# Fitting an antibody to a TrmB-family protein, one side chain at a time

A protein surface that mixes charged, polar and greasy side chains poses a chemical problem: a binder must cover the greasy parts while finding partners for the polar groups it takes away from water. Here that surface spans helices, strands and loops of a putative TrmB-family transcription factor from Gammaproteobacteria, and the binder is an antibody Fv. Every structure is computed, and each reported effect rests on a prediction about the interface, not a measurement.

Target sequence: MLKRVMQLGRADIGEIAQGLPQERSVVSRHLQMLLEAGIVRGTKVSRQMFYEVDGPAVVARLEAILEHMKSLAPFCCPGTS

Starting antibody: VH: QVQLQQSGAELVKPGASVKLSCKASGYNFSIGYMQWVKQRPGQGLEWIGEIFPVKGTTNYNQKFKGKATLTVDTSSSTAYMQLSSLTSEDSAVYYCANFDYEDDYWGQGTTLTVSS VL: DVVMTQTPLSLPVSLGDQASISCRSSQSLLSSNGDNVLHWYLQKPGQSPKLLIYKASNRFSGVPDRFSGSGSGTDFTLKISRVEAEDLGVYFCSQDLTLPPTFGGGTKLEIK

Predicted complex (target, then binder):
Amino acid sequence: MLKRVMQLGRADIGEIAQGLPQERSVVSRHLQMLLEAGIVRGTKVSRQMFYEVDGPAVVARLEAILEHMKSLAPFCCPGTS
Amino acid sequence: QVQLQQSGAELVKPGASVKLSCKASGYNFSIGYMQWVKQRPGQGLEWIGEIFPVKGTTNYNQKFKGKATLTVDTSSSTAYMQLSSLTSEDSAVYYCANFDYEDDYWGQGTTLTVSS
Amino acid sequence: DVVMTQTPLSLPVSLGDQASISCRSSQSLLSSNGDNVLHWYLQKPGQSPKLLIYKASNRFSGVPDRFSGSGSGTDFTLKISRVEAEDLGVYFCSQDLTLPPTFGGGTKLEIK
């Protein structure tokens, strides 16, 4: 699903589901999980809801993980200190 | 199959607060905006605000900031609107609604009467 | 806020007549993608509003083809080609291009 959203750029739930083998309800539930995780953001235009990958938020999360791993390396990995 | 079931009529005194509810079924409540609309006789329809349940984010009509507070309970698929410091101008029918070009869903409305 | 002005406020008609309702906005409702973000609702007595026409001219699912919408920018019209008893009620135009969404004052369609 995430790959489908990335390919479309910005898409409504119908466009996302059309290219996936899963039922609309499964797509909807996965989309909810991605929204909760901050990986996808929703934008409302008039009466229609569009979804896209929140690229800056994903990058920021990956940078935070990398910084955390660097801070742990001296303490958690005896062979690497 | 989609239903928006609103709470029953309320009769309240000026200065009090009230919490209206809107229970959703038949769609994914978490990723659909819930709208709230006020209707007074002769005053037409006024948009109060909306809430995105999955994030809890809200947008309010400036006219209703401080008057209305929108919340959700996603586990029960229920949206709430609290109206504070009630006056006779708050007497109206209040609707919850969920809009999509494929769907157009409104609750049945809740009548609020503010009377001493 | 975008002001939506409907005329007439009351529209008495005989069954089978054509009816025409006007809606004017204080700002253009034409979006950057070419859509006019103007909608029409019907509220029958004792009921909640129901969508008839979206984006100025598109009939919502289940709406009879005797309903048509037209217009662009700031001037919009709803037409009913042959009024039926079930068409009675109050018609509202609305916009949601610009927050807050706003509604017209309503046009009451009544038989006489």

H: and L: mark the antibody's heavy and light chains, each numbered sequentially. Residues without a prefix belong to the target. Each step makes replacements in the template, the best design so far. The starting template has no reliably predicted binding position.

## 1. Position H:54

Predicted affinity after V to N at position H:54 stands below that of the template. This CDR-H2 replacement trades a small hydrocarbon side chain for a polar amide. Neither version docks convincingly, so contacts cannot explain the drop. H:V54 stays.

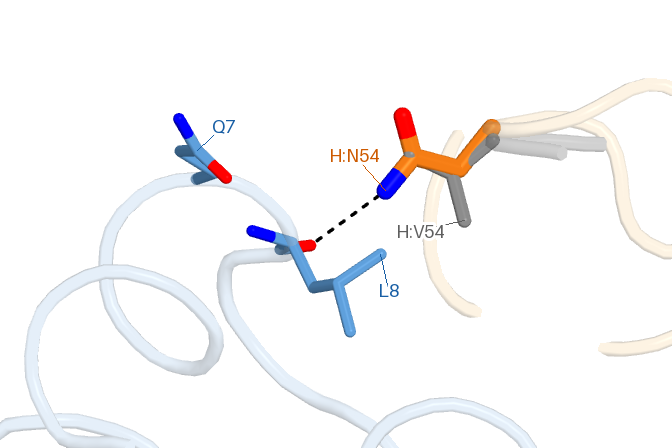
V to N at position H:54 near target Q7 and L8, with the old binder laid onto the new pose, the old side chain gray, the new one orange and target residues blue. The close-ups each come from a single predicted structure, whose polar contacts are dashed; a bond that most other predictions lack is treated as absent in the text.

## 2. Position L:37

With V to Y at position L:37, the antibody is predicted to bind more tightly. A credible binding position now emerges, in which this CDR-L1 tyrosine rests against V45 and S46, where a target strand runs into a loop. The ring probably reaches surface that the shorter valine cannot. L:Y37 joins the template.

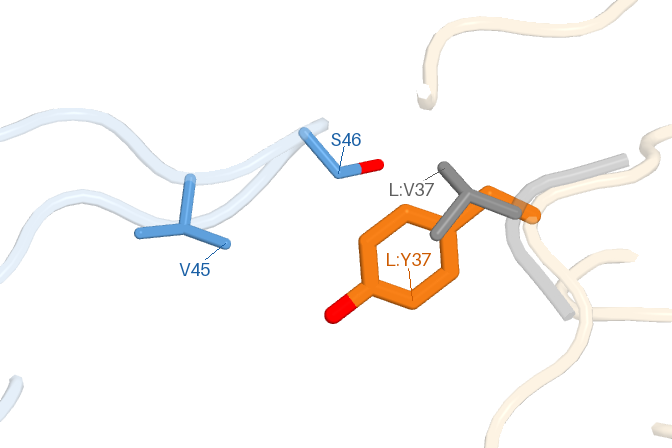
V to Y at position L:37, with target V45 and S46.

## 3. Position H:30

The model says S to A at position H:30 strengthens the interface. In CDR-H1, serine both touches Q32 on a target helix and hydrogen-bonds to it, while alanine keeps only the touch. A hydrogen bond must repay the cost of pulling its partners out of water, and this one may not. H:A30 is carried forward.

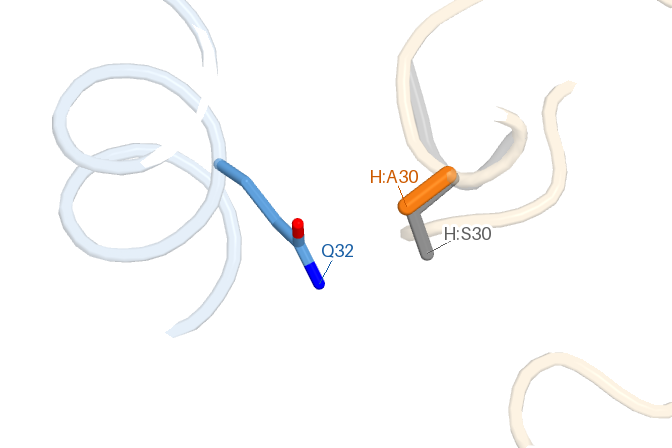
S to A at position H:30, with target Q32.

## 4. Position H:99

The variant with F to E at position H:99 is predicted to bind about as well as the template. The CDR-H3 phenylalanine lies against the target's loop residue R47. Glutamate keeps that contact and adds a salt bridge, whose benefit may be offset by losing the ring and partly burying a charge. The template keeps H:F99.

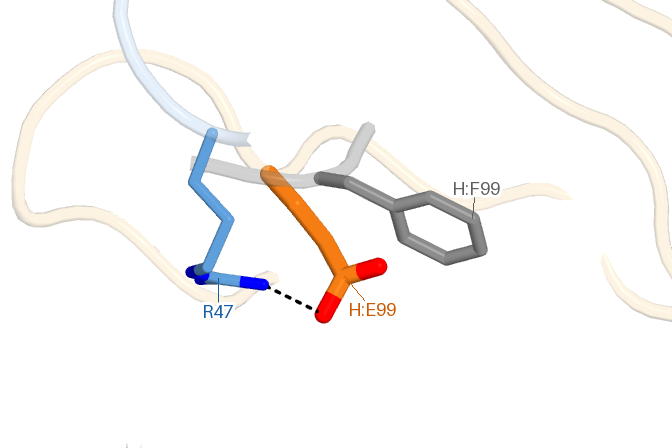
F to E at position H:99, with target R47.

## 5. Position L:96

Computed affinity after D to S at position L:96 falls far below the template's. The CDR-L3 aspartate sits against S46 and hydrogen-bonds to it, and with serine the model no longer places the antibody reliably. Serine is shorter and uncharged, so it probably cannot replace a carboxylate beside a loop that also carries the positive R47. L:D96 stays.

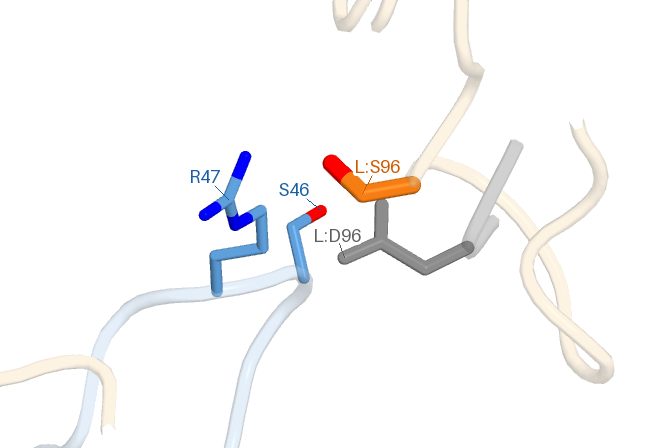
D to S at position L:96, with target S46 and R47.

## 6. Position L:37

With Y to W at position L:37, the antibody is expected to bind far more loosely. Tyrosine's contacts with V45 and S46 give way to an uncertain docking. Tryptophan is broader and lacks the hydroxyl. Since valine also does worse here, the position seems to need a particular fit that bulk alone does not supply. L:Y37 is retained.

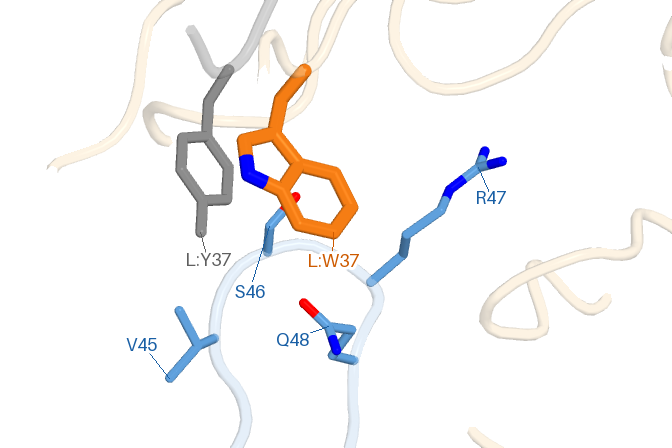
Y to W at position L:37, with target V45, S46, R47 and Q48.

## 7. Position H:52

The model says F to L at position H:52 weakens the interface. Both side chains touch M49 on a target strand from CDR-H2, so the partner is unchanged. A flat aromatic face may cover methionine's flexible, sulfur-bearing chain better than a branched aliphatic group does. H:F52 stays.

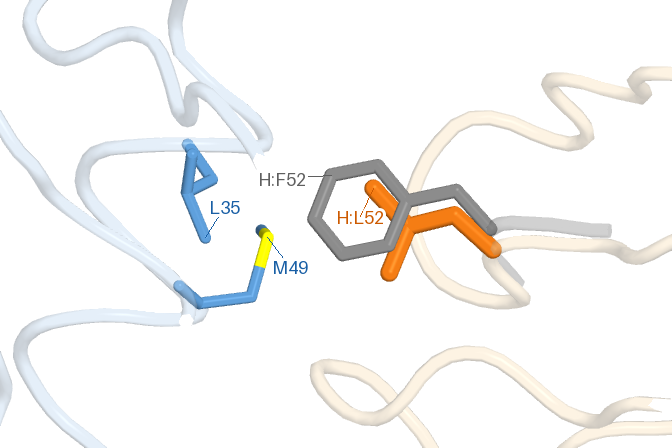
F to L at position H:52, with target L35 and M49.

## 8. Positions H:31 and L:37

The variant combining I to V at position H:31 with Y to H at position L:37 is predicted to be a much worse binder. In the template, the CDR-H1 isoleucine lies along S28, Q32 and L35, successive turns of one helix, while the tyrosine covers V45 and S46. The variant has no dependable binding position. Both replacements shrink a contacting side chain, but their effects cannot be separated, and neither is kept.

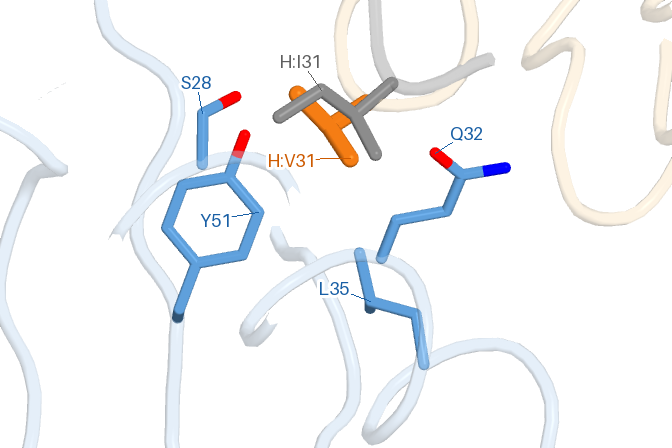
I to V at position H:31, with target S28, Q32, L35 and Y51.

## 9. Positions H:33 and H:55

Predicted affinity after Y to R at position H:33 and K to N at position H:55 stands far below the template's. The CDR-H1 tyrosine leans on strand residues K44 and M49, and the CDR-H2 lysine hydrogen-bonds to the backbone of L35. With both replaced, the docking becomes uncertain. Arginine may be repelled by K44, or asparagine may be too short to reach that backbone. Either could be responsible, and the template is unchanged.

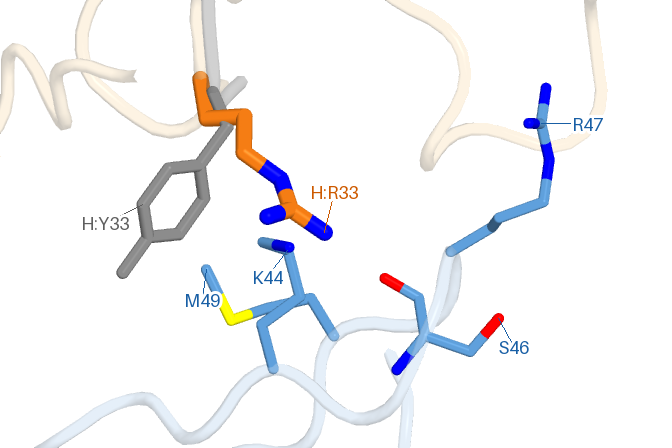
Y to R at position H:33, with target K44, S46, R47 and M49 and the variant laid onto the earlier design's pose.

## 10. Positions H:52 and H:100

With F to W at position H:52 and D to T at position H:100, the antibody is predicted to bind more tightly. Tryptophan keeps the contact with M49 and also reaches L35 and G42, spanning helix and strand. Glycine has no side chain, which leaves room for a broad ring. In CDR-H3, threonine only grazes R47, as aspartate does, and elsewhere L:Y37 loses touch with V45.

The wider hydrophobic coverage is a plausible cause of the gain, but neither replacement is tested alone. Both enter the template.

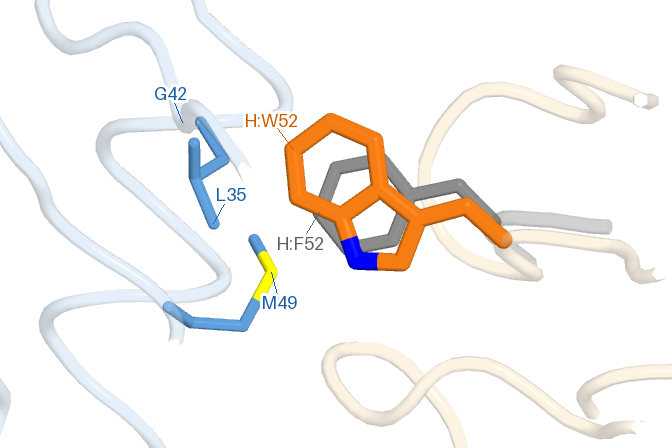
F to W at position H:52, with target L35, G42 and M49.

## 11. Positions H:32 and L:97

The model says G to N at position H:32, together with L to K at position L:97, strengthens the interface. Neither position, in CDR-H1 and CDR-L3 respectively, touches the target consistently before or after, so contacts do not explain the gain. Each adjoins a contacting residue, and an effect on loop shape is possible. Both are carried forward.

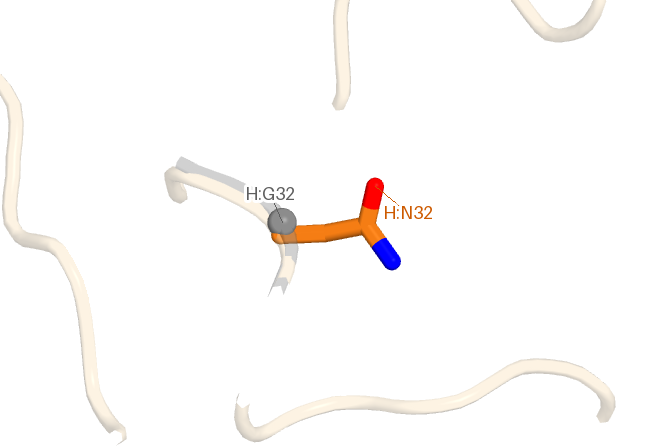
G to N at position H:32, with no target residue close enough to be drawn.

## 12. Position H:31

The variant with I to T at position H:31 is predicted to be a much worse binder than the template. Isoleucine covers S28, Q32 and L35, whereas threonine leaves the antibody without a settled position. Threonine branches at the same carbon but is shorter and carries a hydroxyl, which suggests that this helix face needs more hydrocarbon than it offers. H:I31 stays.

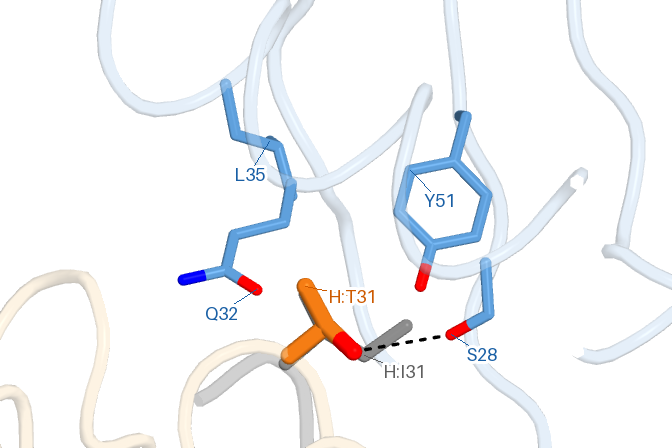
I to T at position H:31, with target S28, Q32, L35 and Y51.

## 13. Position H:28

Computed affinity after N to K at position H:28 lies far below the template's. The CDR-H1 asparagine hydrogen-bonds to the backbone of S28 and to the side chains of S28 and Q32. Lysine merely rests against S25 and S28. A compact amide can both donate and accept hydrogen bonds, while lysine's long side chain can only donate, so losing this network probably explains the drop. H:N28 is retained.

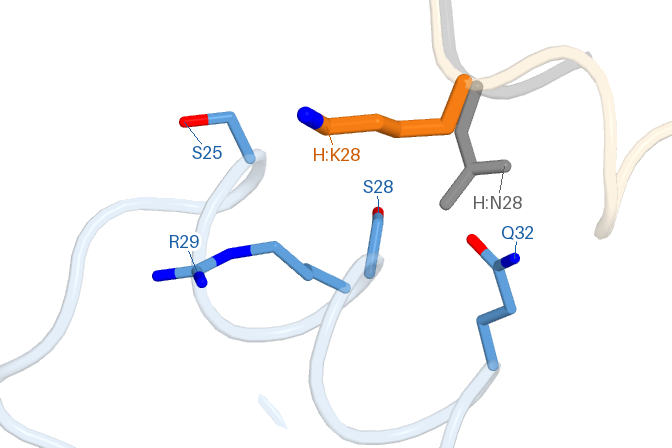
N to K at position H:28, with target S25, S28, R29 and Q32.

## 14. Position H:31

With I to Q at position H:31, the antibody is expected to bind far more loosely. Again the contacts with S28, Q32 and L35 give way to an unreliable docking. Glutamine has length to spare, but it is flexible and ends in a polar amide. Taken with threonine, this points to a need for nonpolar bulk. H:I31 stays.

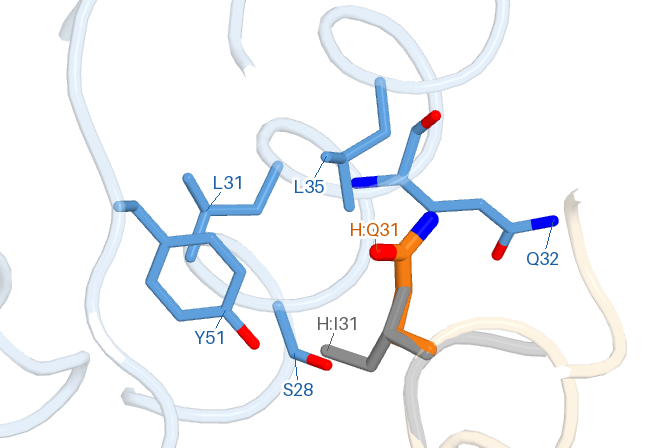
I to Q at position H:31, with target S28, L31, Q32, L35 and Y51 and the variant laid onto the earlier design's pose.

## 15. Positions H:31 and H:101

The model says I to L at position H:31, combined with Y to F at position H:101, weakens the interface. Leucine still touches S28 and Q32 but exchanges L35 for the target's L31. In CDR-H3, phenylalanine remains against R47 but lacks the hydroxyl that bonds to S46. Elsewhere, H:N28 trades its hydrogen bond to the S28 side chain for a simple contact, and H:E102 loses its salt bridge with R24.

The antibody still docks, consistent with a need for nonpolar bulk at H:31, but the loss cannot be assigned to one replacement. Neither is kept.

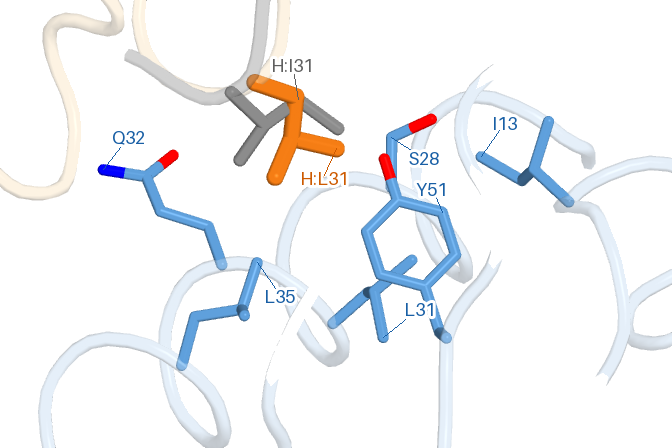
I to L at position H:31, with target I13, S28, L31, Q32, L35 and Y51.

## 16. Position H:99

The variant with F to Y at position H:99 is predicted to bind about as well as the template. Either ring lies against R47, and the loss of the salt bridge between H:D104 and R47 brings no evident penalty. With glutamate also tolerated in step 4, the position appears permissive. H:F99 stays.

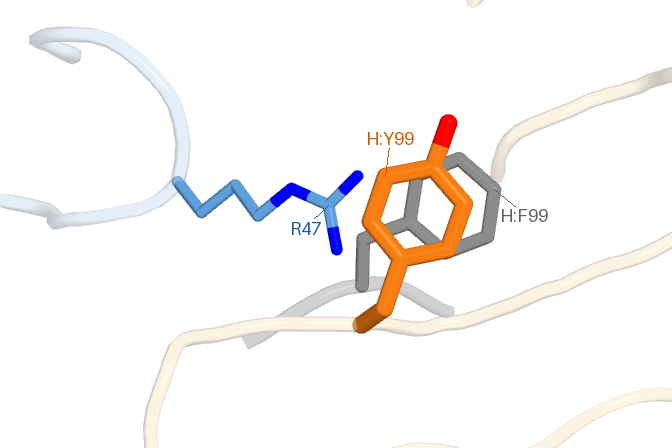
F to Y at position H:99, with target R47.

## The resulting antibody

The best design overall is the template from step 11, which differs from the start by H:A30, H:N32, H:W52, H:T100, L:Y37 and L:K97. It is predicted to bind far better than the starting antibody, though confidence in its modelled interface is only moderate.

Final antibody: VH: QVQLQQSGAELVKPGASVKLSCKASGYNFAINYMQWVKQRPGQGLEWIGEIWPVKGTTNYNQKFKGKATLTVDTSSSTAYMQLSSLTSEDSAVYYCANFTYEDDYWGQGTTLTVSS VL: DVVMTQTPLSLPVSLGDQASISCRSSQSLLSSNGDNYLHWYLQKPGQSPKLLIYKASNRFSGVPDRFSGSGSGTDFTLKISRVEAEDLGVYFCSQDKTLPPTFGGGTKLEIK

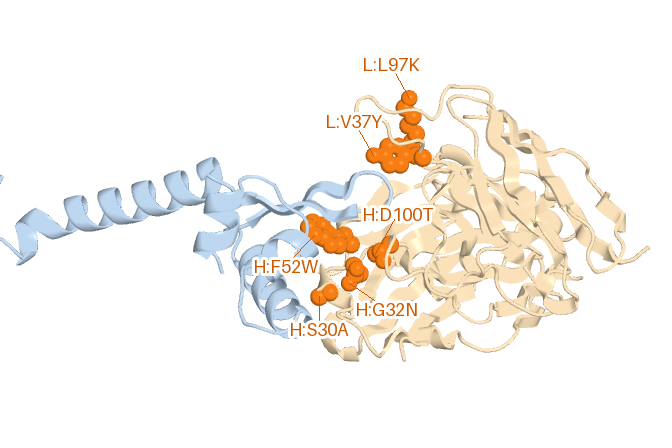
The whole final complex, with the target pale blue, the antibody pale orange and side chains that differ from the start as orange spheres.

## What this target wants from a binder

Along the helix bearing S28, Q32 and L35, the predictions favor a compact hydrogen-bonding amide at H:28, alanine over serine at H:30, and isoleucine's nonpolar bulk at H:31. H:V54 covers L35 and E36, and H:K55 reaches the L35 backbone.

Across the strands, they favor an aromatic ring at H:52, with tryptophan spanning L35, G42 and M49 in the best design. H:Y33 lies against K44 and M49, and H:E50 pairs with K44, though neither is tested alone.

At the S46–R47 loop, they favor tyrosine at L:37 and aspartate at L:96, which in the final model bonds to both residues. H:Y101 also engages both, while H:F99, H:D104, L:H39 and the framework residue L:Y41 surround R47. Beyond the loop, H:E102 pairs with R24.

The predictions argue against polar side chains at H:31, lysine at H:28, leucine at H:52, asparagine at H:54, tryptophan at L:37 and serine at L:96. They also caution against counting bonds: an added salt bridge at H:99 brings no predicted gain, while giving up a hydrogen bond at H:30 does.